Fitting a nanobody to an acidic helical surface

How can a binder cover a surface where charged side chains lie among greasy ones? Burying leucine is favorable, but taking glutamate out of water is costly unless it gains a polar partner. That problem is posed here by the helices of a coiled coil domain-containing protein from a Gammaproteobacteria bacterium.

Target sequence: MSNREKHEDTLQAQLDGWNTELENLKEKAKLAEINLQLEYYTLIDELKLELEQANRKLEVLKGSSDEKWEALKTDIKITWDSVEDLIKSITLP

Starting nanobody: QVQLQESGGGLVQAGGSLRLSCAASGSVSTRNRWTWYRQAPGKQREWVATMLSSGLALYASSVEGRFTLSRDNAKNTVYLQMNSLKPEDTAVYYCNLNQGGQHYWGQGTQVTVSS

Folding the sequences together gives this model.
Amino acid sequence: MSNREKHEDTLQAQLDGWNTELENLKEKAKLAEINLQLEYYTLIDELKLELEQANRKLEVLKGSSDEKWEALKTDIKITWDSVEDLIKSITLP
Amino acid sequence: QVQLQESGGGLVQAGGSLRLSCAASGSVSTRNRWTWYRQAPGKQREWVATMLSSGLALYASSVEGRFTLSRDNAKNTVYLQMNSLKPEDTAVYYCNLNQGGQHYWGQGTQVTVSS
Repeated sequence: MSNREKHEDTLQAQLDGWNTELENLKEKAKLAEINLQLEYYTLIDELKLELEQANRKLEVLKGSSDEKWEALKTDIKITWDSVEDLIKSITLP
Repeated sequence: QVQLQESGGGLVQAGGSLRLSCAASGSVSTRNRWTWYRQAPGKQREWVATMLSSGLALYASSVEGRFTLSRDNAKNTVYLQMNSLKPEDTAVYYCNLNQGGQHYWGQGTQVTVSS
């Protein structure tokens, strides 16, 4: 497996894990009191939008020429860091 | 295109307060996310706080209860009120605006907390 393929697989695995966290958050929202539900739905909406953007960027990265790949990798890291920061804000004890 | 300008940093004694501002010029969308990060010398960037487009504010555990985000949509400005400052809060504070998948960064503002 090339270094490019390994990097793309790592990003895909992170994205898949974050989609699992989104599903966990949806289940928590169903069980929460009404005022907490509003907070959960806000986080769900923001995370869903971020994950849709992350998925689109990963598809573009995977389909890119080797020439463009390095620049797209740098751009996608910003999005990945942004999603990670959002996830940490939700899941920290 | 958007340009961000941080302000409000400075030198303060431990226990003191500062209020940082991050003002955007240019077109700011209604779907946005404002984030404060900080970076001390020789350390990695650290997430501090995020204001979601809904107005919900989220905080790192190290600052929760001491720092407060607020927003003025008319001025395209977010504020970080920093109370009960500690020497470990010393860093360059950076503002980030995420809209439409694009990230915009300010130049940073230095916060120094003396013991």

All structures and outcomes here are computed predictions, not experimental measurements. Numbering runs sequentially along each chain, without an antibody scheme. Each step changes the template, meaning the best design so far. Residues belong to the binder unless assigned to the target.

1. Q: What do Ser54Ile and Gly101Gln do to the starting design? A: It ranks far worse, with no reliable pose. Ser54 in CDR2 only grazes target Thr42, while the Gly101 backbone in CDR3 hydrogen-bonds to target Lys57. Both replacements add bulk, which these loops may accommodate poorly, but neither is tested alone.

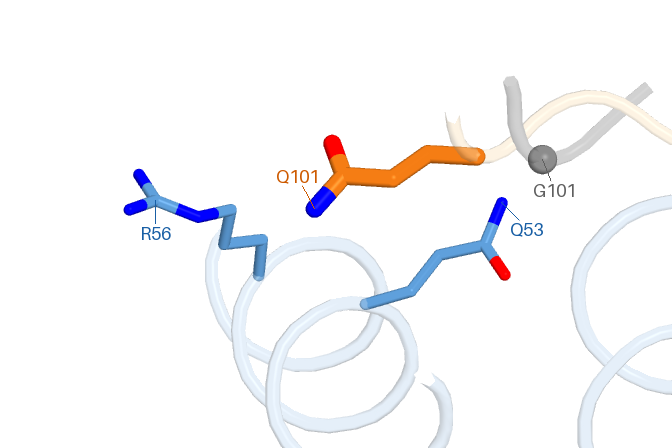
Gly101Gln is shown near target Gln53 and Arg56, with the old side chain gray, the new one orange and target residues blue. In every panel, a dashed line is a polar contact in that particular model; the description keeps to bonds found in a majority of the models.

2. Q: How do Arg33Leu, Ser53Asn and Leu56Glu fare? A: Together they rank far worse, and the pose is uncertain. Arg33 in CDR1 forms salt bridges with target Glu46 and Glu50, which leucine cannot do. Leu56 in CDR2 rests against target Glu39, Thr42 and Leu43, where another acid may be repelled. Ser53 has little contact to lose.

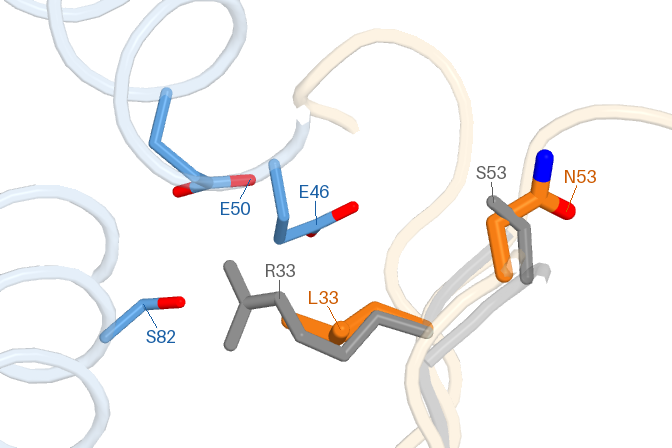
Arg33Leu and Ser53Asn are overlaid on the template's pose, beside target Glu46, Glu50 and Ser82.

3. Q: What about Arg33Asn, Leu56Asn and Gly100Thr? A: This variant ranks far worse and lacks a dependable pose. Asparagine is polar, but offers neither the reach and charge of Arg33 nor the greasy surface of Leu56. Gly100 in CDR3 merely brushes target Gln53.

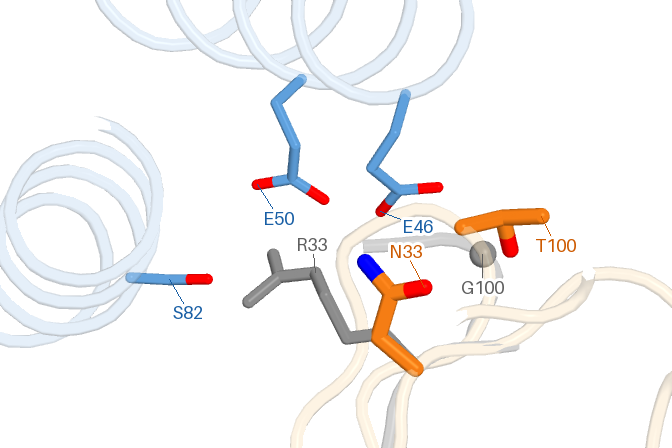
Arg33Asn and Gly100Thr are overlaid on the template's pose, near target Glu46, Glu50 and Ser82.

4. Q: What follows from Asn98Arg, Gly101Glu and His103Tyr in CDR3? A: The design ranks far better and becomes the template. Arg98 turns a hydrogen bond with target Glu50 into a salt bridge and also bonds to target Gln53. Glu101 trades the backbone bond to target Lys57 for one to target Gln53, and pairs with target Arg56. Where histidine packed only against target Ile78, Tyr103 adds packing on target Thr79 and Ser82 and hydrogen bonds to target Glu50, Gln53 and Thr79. Matched charges and fuller packing probably help, though the credit cannot be divided.

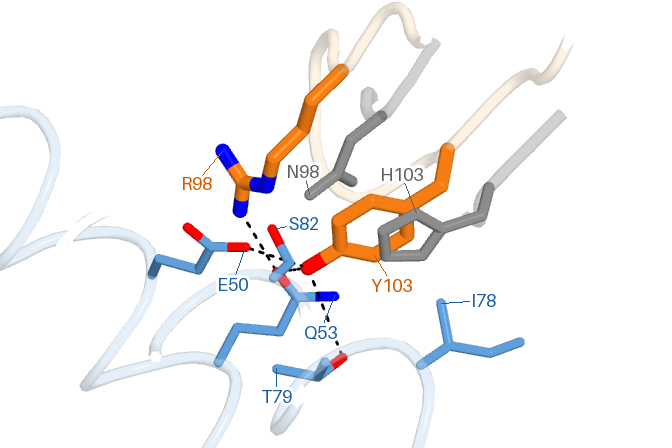
His103Tyr and Asn98Arg appear with target Glu50, Gln53, Ile78, Thr79 and Ser82.

5. Q: Where do Asn32Tyr, Leu52Asn and Leu58Val lead? A: To a design that ranks far worse, with no trustworthy placement. Leu52 in CDR2 lies against target Thr42, Leu43 and Glu46, and Leu58 against target Ser89. A polar amide and a shorter branch may weaken this packing. Asn32 in CDR1 hardly reaches target Glu46.

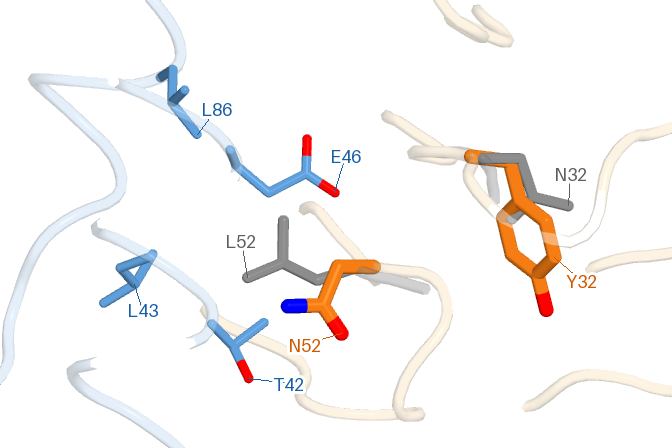
Leu52Asn and Asn32Tyr are overlaid on the template's pose, near target Thr42, Leu43, Glu46 and Leu86.

6. Q: What is the effect of Leu52Val, Leu56Tyr and Tyr103Phe? A: The trio ranks far worse and yields no convincing pose. Phenylalanine keeps the Tyr103 ring but lacks its hydrogen-bonding hydroxyl. Valine shortens position 52, and tyrosine enlarges position 56 beside target Glu39. Any of these could contribute.

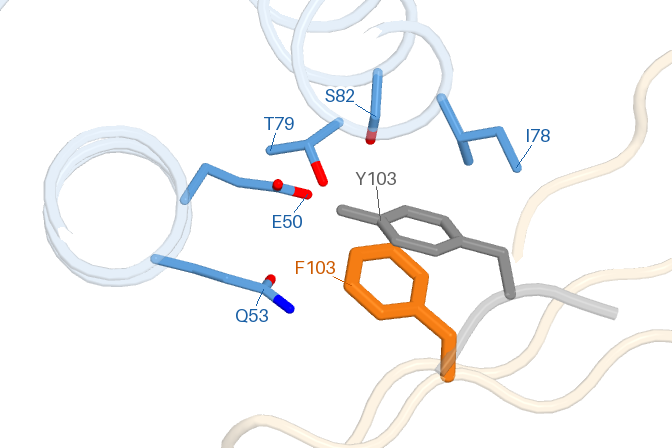
Tyr103Phe is shown among target Glu50, Gln53, Ile78, Thr79 and Ser82.

7. Q: How does the template respond to Asn32Lys, Leu58His and Glu101Tyr? A: The result ranks far worse, its pose unresolved. Tyrosine cannot keep the Glu101 salt bridge to target Arg56, and histidine makes the contact with target Ser89 more polar. A lysine near target Glu46 evidently does not compensate.

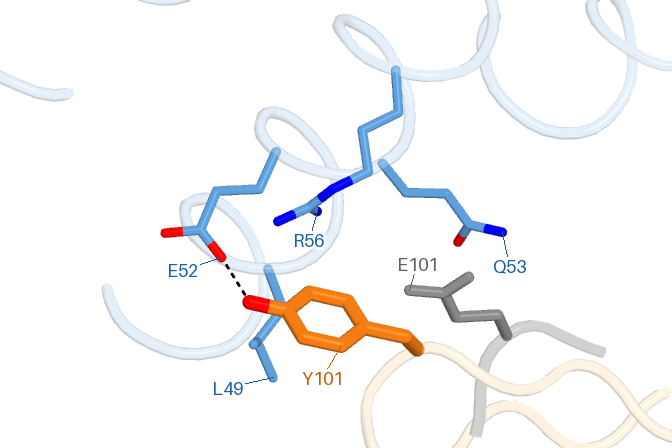
Glu101Tyr appears beside target Leu49, Glu52, Gln53 and Arg56.

8. Q: What happens with Arg33Tyr, Leu58His and Arg98Leu? A: The design ranks far worse, and no firm pose emerges. Both arginines pair with target Glu50 in the template, so removing them plausibly leaves that acid without a countercharge. The leucine against target Ser89 also goes.

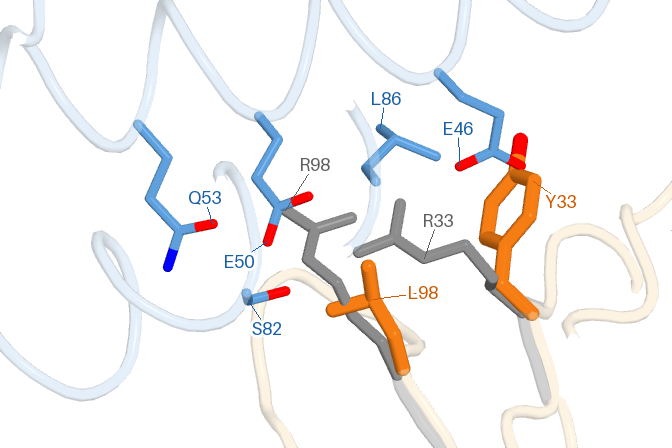
Arg33Tyr and Arg98Leu are overlaid on the template's pose, by target Glu46, Glu50, Gln53, Ser82 and Leu86.

9. Q: And Ser54Leu, Arg98His and Tyr103Asn? A: These rank far worse, without a credible pose. Shorter, mostly neutral histidine and ringless asparagine probably cannot sustain the network around target Glu50 and Gln53. Leucine also adds bulk where Ser54 meets target Thr42.

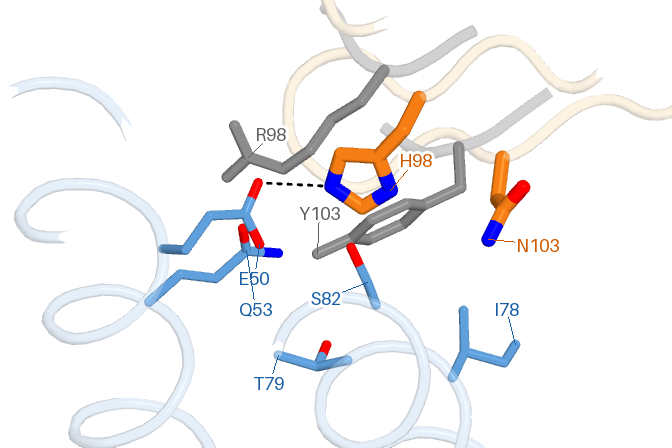
Tyr103Asn and Arg98His are shown with target Glu50, Gln53, Ile78, Thr79 and Ser82.

10. Q: What comes of Arg33Phe, Leu56Ile and Glu101Leu? A: The combination ranks far worse and cannot be placed with confidence. Nonpolar side chains replace the partners of target Glu46, Glu50 and Arg56. That seems a likelier cause than the modest reshaping of position 56.

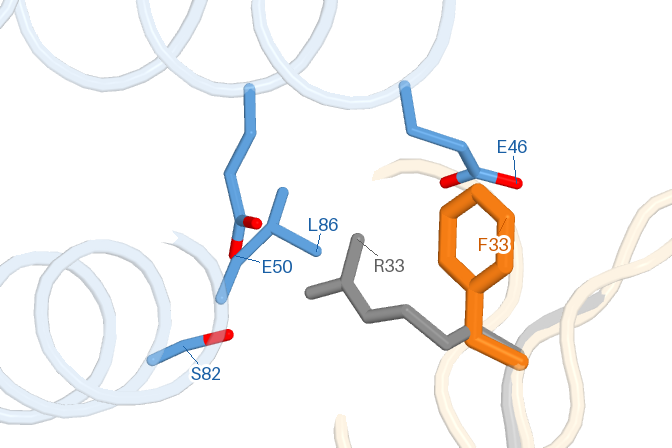
Arg33Phe is overlaid on the template's pose, near target Glu46, Glu50, Ser82 and Leu86.

11. Q: How do Arg31Trp, Arg33Lys and Leu58Tyr compare with the template? A: They rank far worse, and the nanobody docks differently. Position 31 in CDR1 exchanges a salt bridge with target Asp45 for packing on target Glu50, Asp85 and Leu86. Lys33 pairs with target Glu50 but misses the arginine's links to target Glu46, Ser82 and Leu86. Tyr58 moves from target Ser89 to target Lys77, Ile78 and Asp81. The new contacts apparently do not repay the losses.

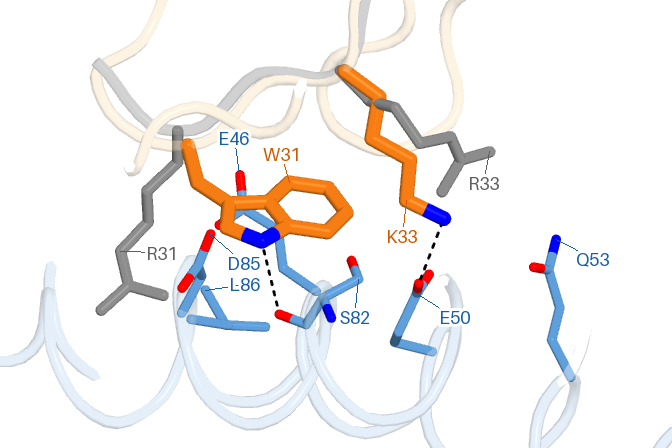
Arg31Trp and Arg33Lys are shown near target Glu46, Glu50, Asp85 and Leu86, with the template overlaid on the variant's pose.

12. Q: What do Leu56Val, Arg98Leu and Glu101Met bring? A: A variant that ranks far worse and has no settled pose. Neutral side chains forfeit the CDR3 salt bridges to target Glu50 and Arg56, a plausible cause. Valine also has less reach toward target Glu39.

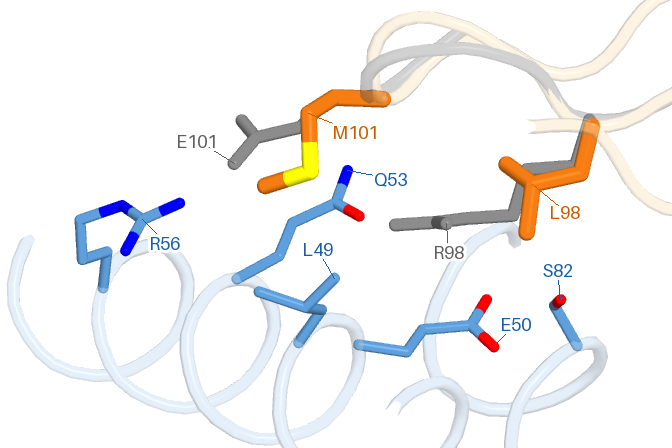
Glu101Met and Arg98Leu are overlaid on the template's pose, near target Leu49, Glu50, Gln53, Arg56 and Ser82.

13. Q: What results from Ser29Gly, Thr30Ser and Ser54Asn? A: This design ranks better, and all three changes carry forward. Asn54 keeps serine's packing on target Thr42 and adds a hydrogen bond to it, while Leu56 regains contact with that threonine. The amide may suit this polar spot. Positions 29 and 30 in CDR1 make no lasting target contact before or after, though they could affect loop shape.

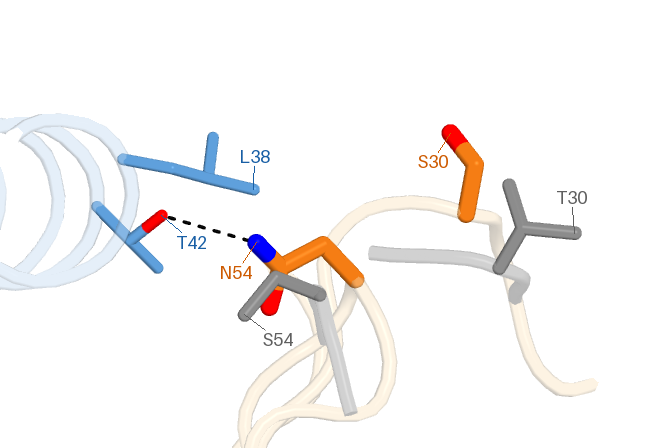
Ser54Asn and Thr30Ser are drawn with target Leu38 and Thr42.

14. Q: How do Leu52Asn, Leu58Ser and Arg98Asn perform? A: Against the template they rank far worse, with the pose in doubt. Smaller polar residues replace the leucines facing target Leu43 and Ser89, probably thinning the packing. Returning to Asn98 also removes a countercharge for target Glu50.

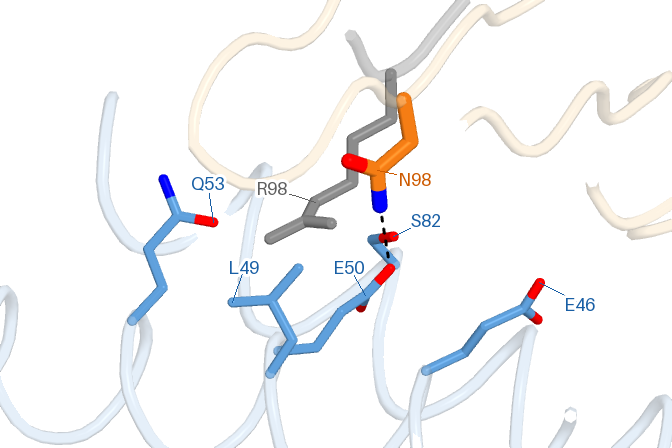
Arg98Asn appears near target Glu46, Leu49, Glu50, Gln53 and Ser82.

15. Q: What about Arg31Leu, Arg33Leu and Leu58Ile? A: The set ranks far worse and gives no reliable docking. Leucine might preserve the packing of Arg31 on target Leu49, but cannot supply the Arg33 salt bridges to target Glu46 and Glu50. The effect of Ile58 cannot be separated.

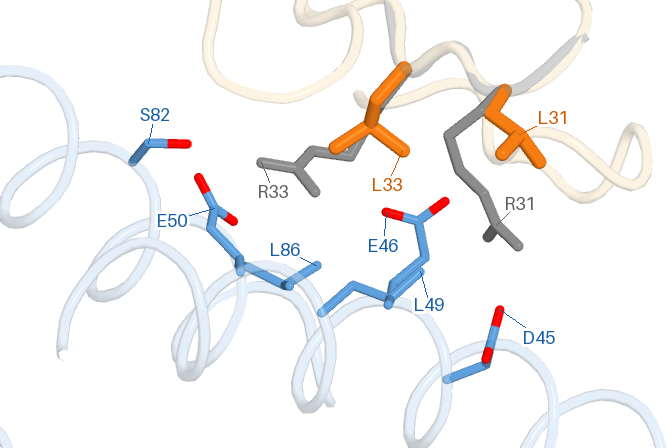
Arg33Leu and Arg31Leu are overlaid on the template's pose, near target Asp45, Glu46, Leu49 and Glu50.

16. Q: What do Leu52Ile and Gln102Asp do? A: The pair ranks better and enters the template. Ile52 still packs on target Thr42 and Glu46 but leaves target Leu43, which Leu56 picks up. Arg33 gains packing on target Glu46, while framework Arg45 loses a salt bridge to target Asp85. Position 102 in CDR3 has no persistent target contact either way. These mixed contacts do not clearly explain the gain.

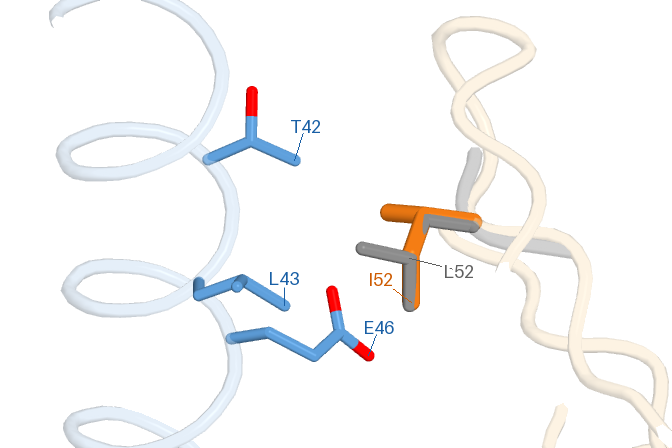
Leu52Ile is shown against target Thr42, Leu43 and Glu46.

17. Q: What happens with Ile52Leu, Asn54Ser and Glu101Gly? A: These reversions rank far worse. Leu52 recovers target Leu43, but Ser54 loses the hydrogen bond to target Thr42, and Leu56 slips off that residue. Gly101 keeps the backbone bond to target Gln53 but gives up packing there and the salt bridge to target Arg56. The lost polar contacts probably matter.

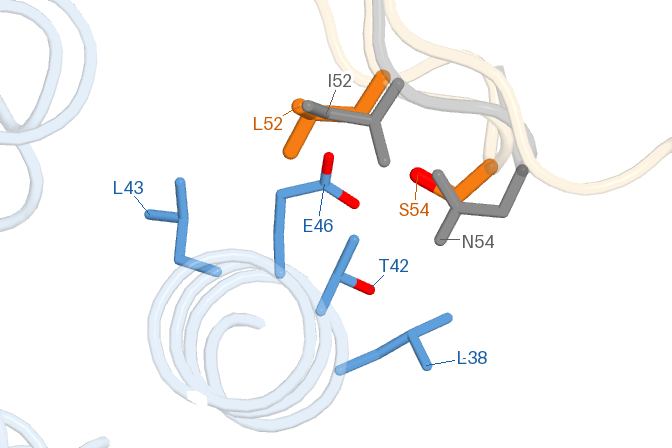
Ile52Leu and Asn54Ser appear with target Leu38, Thr42, Leu43 and Glu46.

The best design comes from step 16. It carries the changes from steps 4, 13 and 16, ranks far better than the start, and has a confidently predicted interface.

Final nanobody: QVQLQESGGGLVQAGGSLRLSCAASGSVGSRNRWTWYRQAPGKQREWVATMISNGLALYASSVEGRFTLSRDNAKNTVYLQMNSLKPEDTAVYYCNLRQGEDYYWGQGTQVTVSS

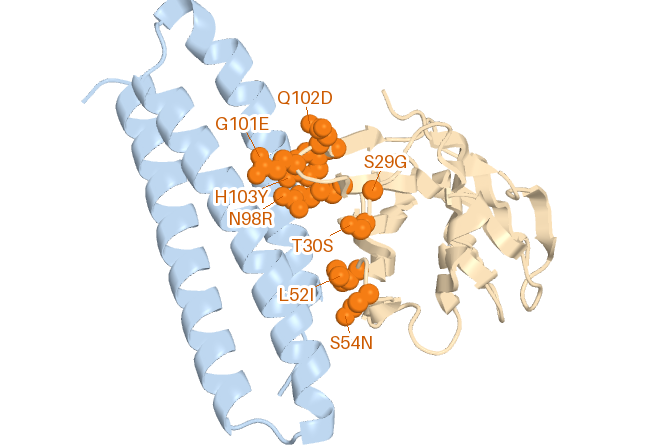
The final complex shows the target in pale blue and the binder in pale orange, with side chains that differ from the start as orange spheres.

What does this target want? Because changes come in groups, each residue's role is an inference. The predictions favor long, positive side chains against its acids: Arg31 at target Asp45 and Glu46, Arg33 at target Glu46 and Glu50, and Arg98 at target Glu50. They favor an acid, Glu101, opposite target Arg56, and Tyr103, with ring and hydroxyl, between target Glu50 and Thr79.

In CDR2 they favor Ile52 and Leu56 packed around target Thr42, Asn54 hydrogen-bonded to it, and Leu58 against target Ser89. Framework Tyr37 and Trp47, never varied, meet target Asp85 and Ser89. The predictions argue against neutralizing the paired charges, replacing Tyr103, or putting polar or bulky aromatic side chains at the aliphatic CDR2 positions.